A nanobody against redox-active disulfide protein 2

The starting design is a nanobody of 126 residues, set against redox-active disulfide protein 2 from an unclassified Roseburia, or possibly one domain of it. Every structure and binding effect here, however believable, is computed rather than measured.

Target sequence: MKKELLNVKVVGRGCDKYFELLGIVQKAFHNKKQMVTIEEVNNEKEISRLGIRQMPALLVDGRMVVQGTTFETGMVMNALKEM

Starting design: QVQLVESGGGSVQAGGSLRLSCAASGNISSFQIVGWFRQAPGKEREGVAALLVADEDEYYADSVKGRFTVSLDNAKNTVYLQMNSLKPEDTALYYCAAVDYRGNRFYFTESFVDYWGQGTQVTVSA

Co-folded model of the target and the binder:
Amino acid sequence: MKKELLNVKVVGRGCDKYFELLGIVQKAFHNKKQMVTIEEVNNEKEISRLGIRQMPALLVDGRMVVQGTTFETGMVMNALKEM
Amino acid sequence: QVQLVESGGGSVQAGGSLRLSCAASGNISSFQIVGWFRQAPGKEREGVAALLVADEDEYYADSVKGRFTVSLDNAKNTVYLQMNSLKPEDTALYYCAAVDYRGNRFYFTESFVDYWGQGTQVTVSA
């Protein structure tokens, strides 16, 4: 069977909210039969290239799911489950 | 320790094909996930294609779906990446990767890779 390998980018500079978002993403894919690549994007050139204006950010296959610090665990988890 | 050795890289024109091989020194069927990452100049290493060894389910990044095929030959202890309809954007150093068994965790993520090859260069000219 041919399935999709999801590309997930967690973008930030290692602040508390960055690590909180990263943890939510890792928890969302734990125990799911969904193959994922979770990429941590911390490089300033790559952050600028992606057009990120508020950090942390979460992109799934290039689509912005979270930008900024106002996310909640349940909302992020739910958004990732629908993928 | 298991060693992974890639081969088959090279230079081709856009629209061409290449087949990469990754020979394992250990029993490749003992891994949970095997597959390929790539790293283009100035970019982070990204997952390209992976195979769940037990049931041979194939997983592909959106950018390569329909063009690349990952496969496993247990008898030769080798995983392959058939790359068709190559584009200049596919230019990268391609790495074979293997992930040990972790139960129901299906992560093909750089930090979870247990064994890496040294990479083979693929260059696609316009």

Residues are numbered sequentially along each chain, not by an antibody scheme. The binder's CDR3 loop lies along the target strand running from Val36 to Ile38 and reaches the helix carrying Gln26, Phe29 and His30. Its CDR2 loop and nearby framework follow the target's first few residues, and side chains from all three binding loops gather on target Met35. Each trial swaps binder residues in the best design so far, called the reference.

Trial 1. What is the predicted effect on binding of threonine 109 to glutamate?

Result: negative. Binder Thr109 packs on target Ile38 and hydrogen bonds to the backbone of Val36 and Ile38. With glutamate, the model cannot place the binder confidently. A long, charged side chain probably cannot replace a short hydroxyl-bearing one so close to the strand.

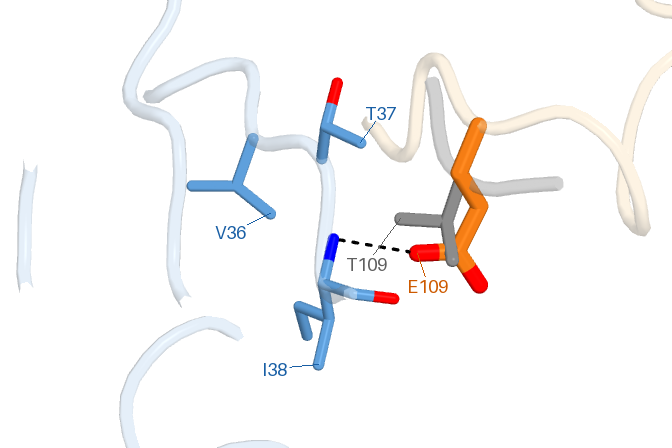
Threonine 109 to glutamate near target Val36, Thr37 and Ile38, with the old side chain gray, the new one orange and the target's residues blue. In every panel, a dashed line is a polar contact in that particular model; the text goes by what most predictions agree on, which may be fewer bonds.

Trial 2. Does glutamate 58 to aspartate do anything to binding?

Result: yes, it is predicted to weaken it. Binder Glu58 pairs its backbone with that of target Met1 and Lys3, while the aspartate variant has no dependable placement. Aspartate keeps the charge and could make the same backbone bonds, so the contacts leave this unexplained.

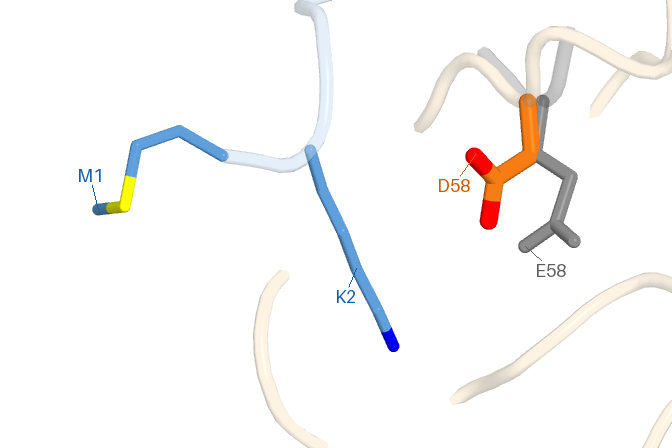
Glutamate 58 to aspartate, with target Met1 and Lys2.

Trial 3. Does glutamate 58 to tyrosine give the target a stronger partner than the reference?

Result: no, a weaker one is predicted. The swap trades an acid for an aromatic ring beside the target's first residues, and the binder's position becomes uncertain. Glu58's backbone bonds again offer no clear reason.

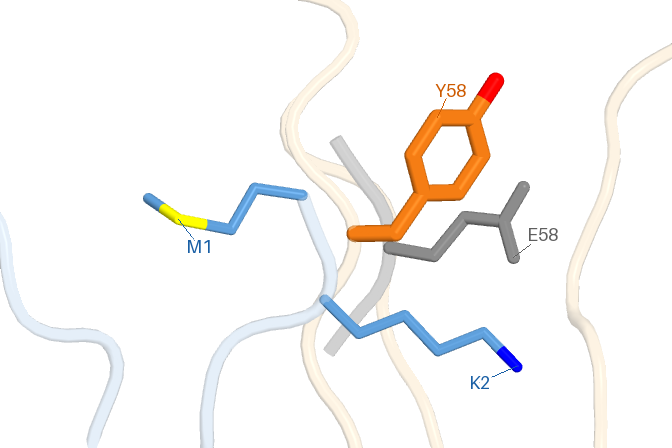
Glutamate 58 to tyrosine, with target Met1 and Lys2.

Trial 4. Do alanine 50 to leucine and glutamate 58 to lysine together impair binding?

Result: yes, modelled binding is impaired, and no convincing complex forms. Binder Ala50 only grazes target Met35, and leucine might crowd that spot. Lys58 would bring positive charge toward the target's lysine-rich start. Neither swap can be blamed alone.

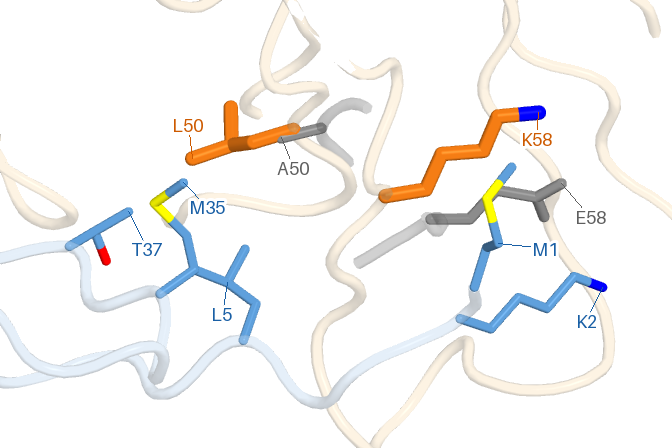
Glutamate 58 to lysine and alanine 50 to leucine, with target Met1, Lys2, Leu5, Met35 and Thr37.

Trial 5. Does tyrosine 59 to lysine undermine what the reference already does well?

Result: yes, it undermines the predicted binding. Binder Tyr59 rests against target Lys3, Glu4, Leu5 and Met35, bridging two stretches of the chain. With lysine, the docking is unreliable. A flexible, charged chain is probably a poor substitute for that broad ring.

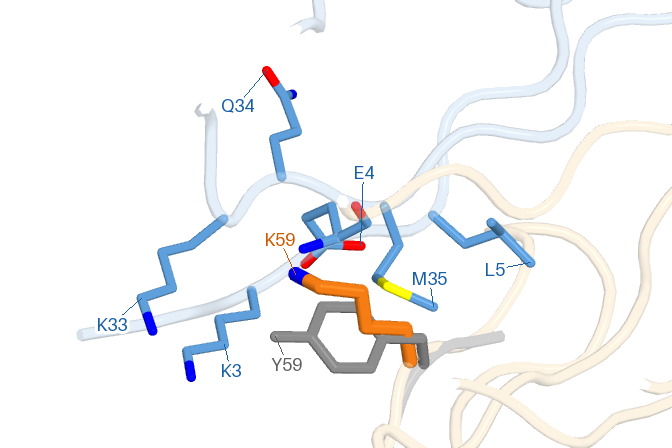
Tyrosine 59 to lysine, with target Lys3, Glu4, Leu5 and Met35.

Trial 6. What is the computed effect on binding of aspartate 55 to glutamate with tyrosine 59 to threonine?

Result: negative, with no trustworthy arrangement of the two proteins. Binder Asp55 forms a salt bridge with target Lys33, which glutamate could in principle keep. Threonine is much smaller than the ring it replaces, making lost packing a plausible but unisolated cause.

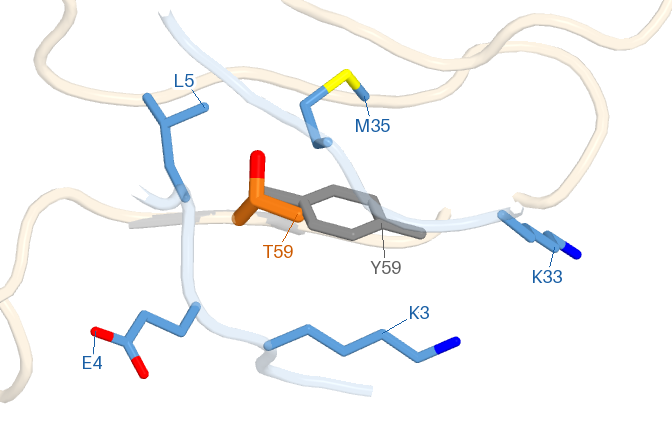
Tyrosine 59 to threonine, with the variant laid onto the earlier design's pose near target Lys3, Leu5, Lys33 and Met35.

Trial 7. Does phenylalanine 106 to aspartate change binding at all?

Result: yes, it weakens it in the prediction. Binder Phe106 lies on target Lys33 and Met35 and pairs its backbone with Val36. The aspartate variant finds no clear seat. Although an acid might attract Lys33, this spot seems to need nonpolar cover for the methionine and the lysine's stalk.

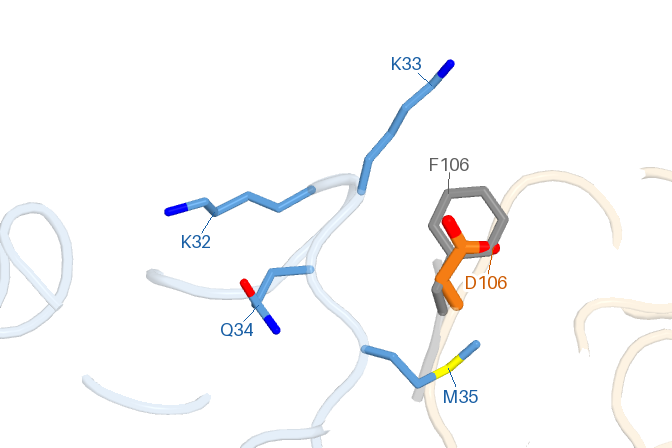
Phenylalanine 106 to aspartate, with target Lys32, Lys33, Gln34 and Met35.

Trial 8. Do tyrosine 59 to leucine and phenylalanine 106 to arginine make a stronger partner for the target?

Result: no, the model expects a weaker one and cannot settle on a pose. Both swaps remove rings that rest on target Met35, and arginine adds positive charge near target Lys33. Either could be responsible.

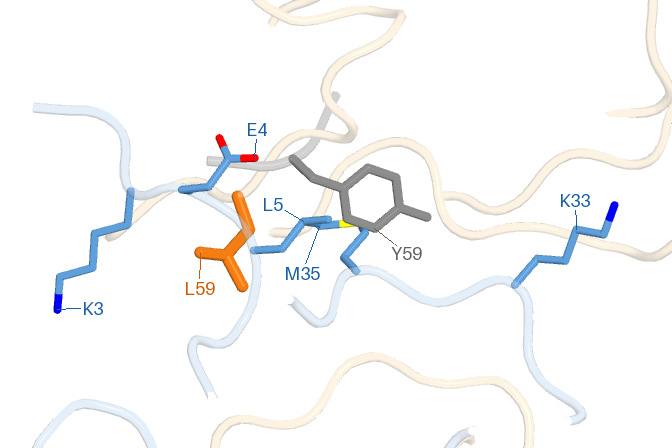
Tyrosine 59 to leucine, with target Lys3, Glu4, Leu5 and Met35.

Trial 9. Is binding impaired by tyrosine 59 to leucine with phenylalanine 108 to isoleucine?

Result: yes, predicted binding suffers, and the binder's placement is in doubt. Binder Phe108 packs on target Leu5 and Met35, as Tyr59 does, and its backbone bonds to Val36 and Thr37. Shrinking both rings may leave that patch poorly covered, though their separate effects are unknown.

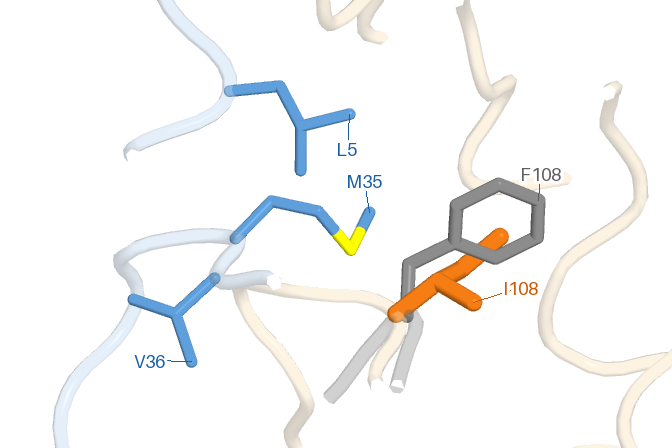
Phenylalanine 108 to isoleucine, with the variant laid onto the earlier design's pose near target Leu5, Met35 and Val36.

Trial 10. Does glutamate 58 to arginine undercut the reference's hold on the target?

Result: yes, it undercuts the modelled hold, leaving no credible pose. Repulsion from the target's lysines is tempting as an explanation, but acidic aspartate and neutral tyrosine also fare worse here. The preference for Glu58 is consistent, yet its backbone contacts do not account for it. The starting design remains the reference.

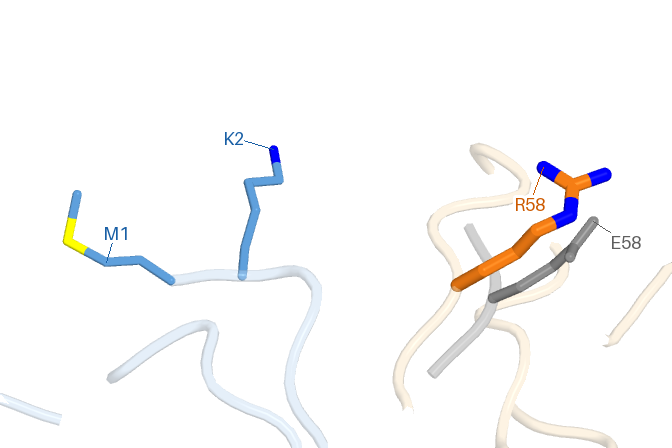
Glutamate 58 to arginine, with target Met1 and Lys2.

Trial 11. What does tyrosine 107 to serine do to predicted binding?

Result: positive, and this becomes the reference. Binder Tyr107 packs on target Phe29, His30 and Val36 and hydrogen bonds to the backbone of Gln26 and His30. Serine only brushes Met35 and Val36. Elsewhere, binder Asn104 now meets target His30, and binder Phe106 meets Gln34. The salt bridge from binder Asp55 goes, as do Phe108's packing on target Met35 and Thr109's bond to target Val36. Removing a well-connected ring may help by letting the loop settle differently.

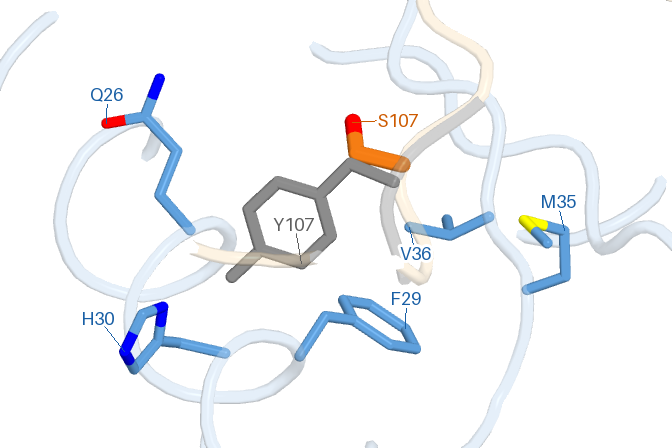
Tyrosine 107 to serine, with target Gln26, Phe29, His30, Met35 and Val36.

Trial 12. Do tyrosine 59 to phenylalanine, phenylalanine 108 to isoleucine and glutamate 110 to asparagine do anything to binding?

Result: yes, they strengthen it in the model, and all three are carried forward. Binder Phe59 keeps the ring's packing on target Lys3, Glu4 and Met35, though not Leu5. Binder Ile108 also leaves Leu5, and pairs its backbone with both Val36 and Ile38. Where binder Glu110 had no lasting contact, Asn110 pairs with the backbone of target Ile38, packs on Glu39 and bonds to the backbone of Glu40.

Removing a negative charge beside those glutamates plausibly lets the strand pairing extend, but no swap earns the credit alone. In the framework, Phe37 gains target Thr37, and Glu44 moves from target Glu39 to Lys9, coming near the like-charged Glu46. Binder Glu58 loses its bond to target Lys3, and Tyr60 its packing on Lys2.

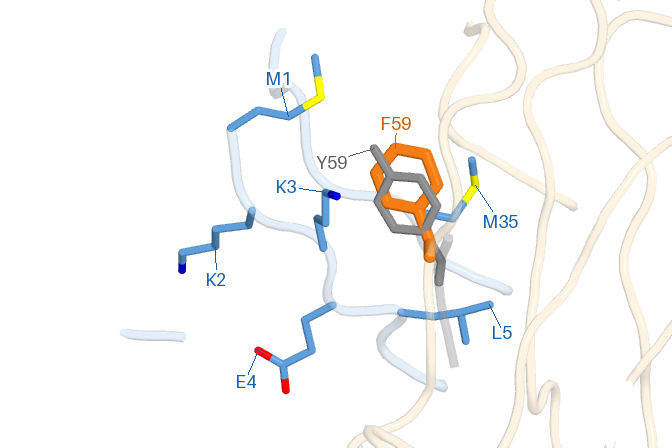
Tyrosine 59 to phenylalanine, with target Lys3, Glu4, Leu5 and Met35.

Trial 13. Do alanine 54 to glutamate and asparagine 104 to leucine give the target a stronger partner?

Result: yes, a stronger one is predicted, and both swaps enter the reference. Binder position 54 makes no steady contact either way. Asn104 bonds to the backbone of target Phe29 and packs on His30, whereas Leu104 packs on Gln26 and His30. Binder Arg105 gains a backbone bond to His30, Phe106 packs on it too, and Ser107 reaches target Ile38. Meanwhile, binder Glu44 and Arg45 let go of target Leu50 and Lys9, respectively. The loop appears to lean more fully on the helix.

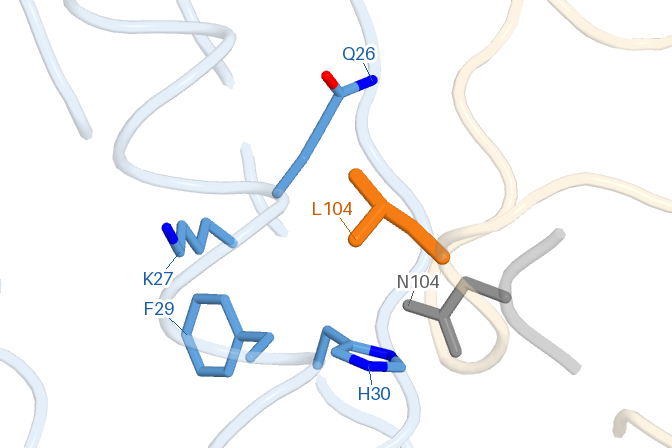
Asparagine 104 to leucine, with target Gln26, Lys27, Phe29 and His30.

Trial 14. Does leucine 104 to asparagine impair binding?

Result: yes, predicted binding is greatly impaired. Asparagine loses target Gln26 and only skims His30. The recent gains by binder Arg105, Phe106 and Ser107 vanish, while the two framework contacts return. Because Glu54 stays, this isolates Leu104, whose nonpolar side chain likely anchors the loop on the helix.

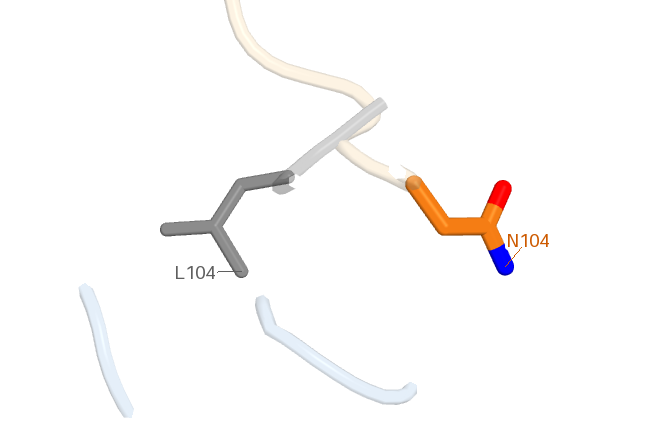
Leucine 104 to asparagine, with the old binder laid onto the new pose and no target residue close enough to be drawn.

Trial 15. Does threonine 109 to glutamate undermine what the present reference does well?

Result: yes, it badly undermines computed binding, and no reliable complex emerges. Binder Thr109 by now hydrogen bonds to target Gln26 and packs on Ile38 and Glu40. As in the first trial, glutamate is probably too long, and here its charge would also lie near Glu40.

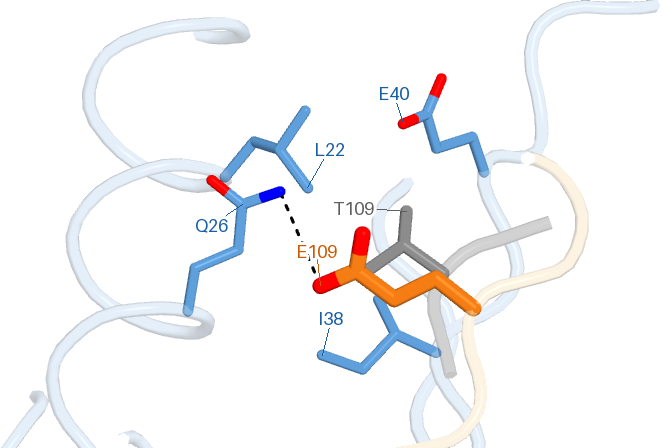
Threonine 109 to glutamate, with target Leu22, Gln26, Ile38 and Glu40.

Trial 16. What is the predicted effect on binding of aspartate 57 to asparagine, leucine 104 to asparagine and serine 107 to leucine?

Result: strongly negative. Binder position 57 goes from no steady contact to grazing target Lys3. Asn104 gives up leucine's packing for a light touch on target Phe29 and His30, while Leu107 adds Val36 to serine's contact with Ile38. Binder Arg105 and Phe106 lose their backbone bond and packing to His30, respectively, and Thr109 loses Gln26. The swap at 104 is very costly by itself, so it may explain much of this.

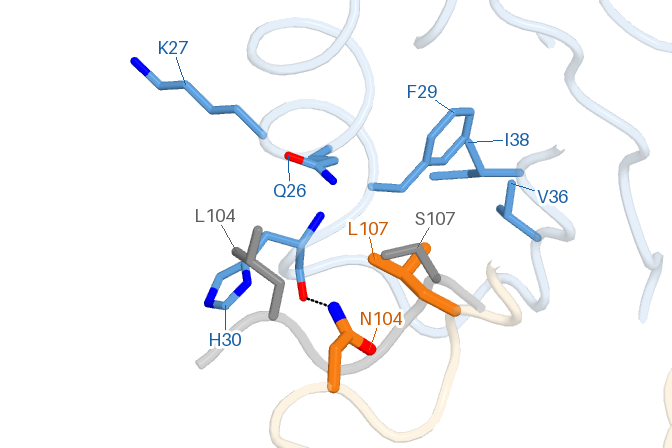
Serine 107 to leucine and leucine 104 to asparagine, with target Gln26, Phe29, His30, Val36 and Ile38.

Trial 17. Does serine 107 to leucine alone do anything to binding?

Result: yes, it is expected to weaken it. Binder Leu107 again covers target Val36 and Ile38, binder Ile108 gains Met35, and the framework regains Leu50 and Lys9. Yet the same helix contacts from binder Arg105, Phe106 and Thr109 disappear. Since serine outdoes both tyrosine and leucine, bulk here probably keeps the loop from seating well.

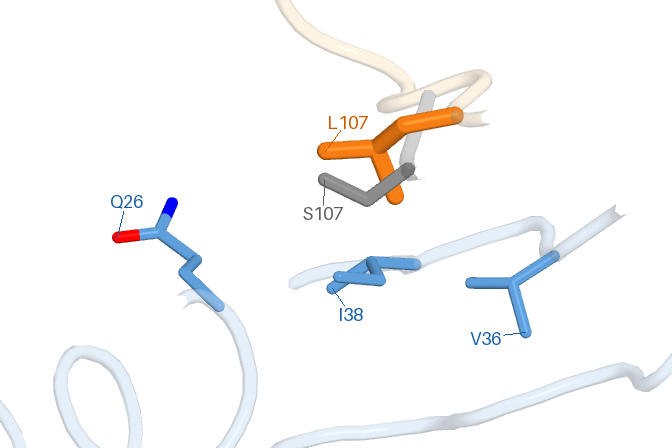
Serine 107 to leucine, with target Gln26, Val36 and Ile38.

The best design is the one from trial 13, carrying Glu54, Phe59, Leu104, Ser107, Ile108 and Asn110. Its predicted binding is far better than the starting design's, though the modelled interface is only moderately confident.

Final design: QVQLVESGGGSVQAGGSLRLSCAASGNISSFQIVGWFRQAPGKEREGVAALLVEDEDEFYADSVKGRFTVSLDNAKNTVYLQMNSLKPEDTALYYCAAVDYRGLRFSITNSFVDYWGQGTQVTVSA

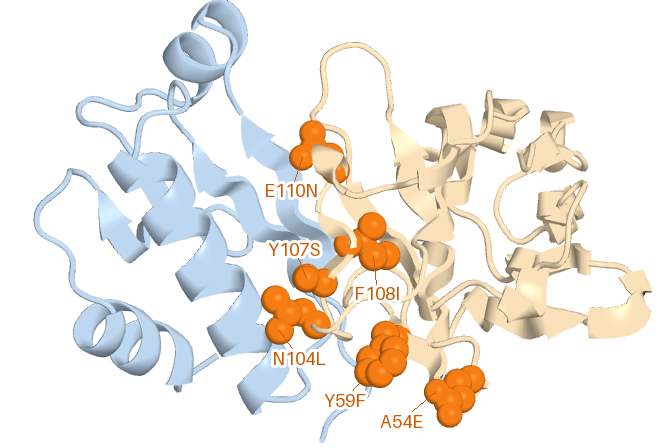
The whole final complex, with the target pale blue, the binder pale orange and the side chains that differ from the start as orange spheres.

What does this target want from a binder? The predictions favor a CDR3 that pairs its backbone with the target's Val36 to Glu40 strand, through binder positions 106, 108 and 110, while resting on the helix at Gln26 and His30. They favor nonpolar leucine at 104, small serine at 107 and short, hydroxyl-bearing threonine at 109. They also favor rings at 59 and 106, covering target Met35 alongside binder Ile33, Ala50 and Leu52. Isoleucine at 108 and neutral asparagine at 110 fit this arrangement, though they are supported only as part of a group, and Glu54 has no demonstrated role.

The predictions argue against charged replacements at 59, 106 and 109, asparagine at 104 and bulk at 107. They also favor leaving Glu58 alone, at least in the starting design, for reasons the contacts do not reveal.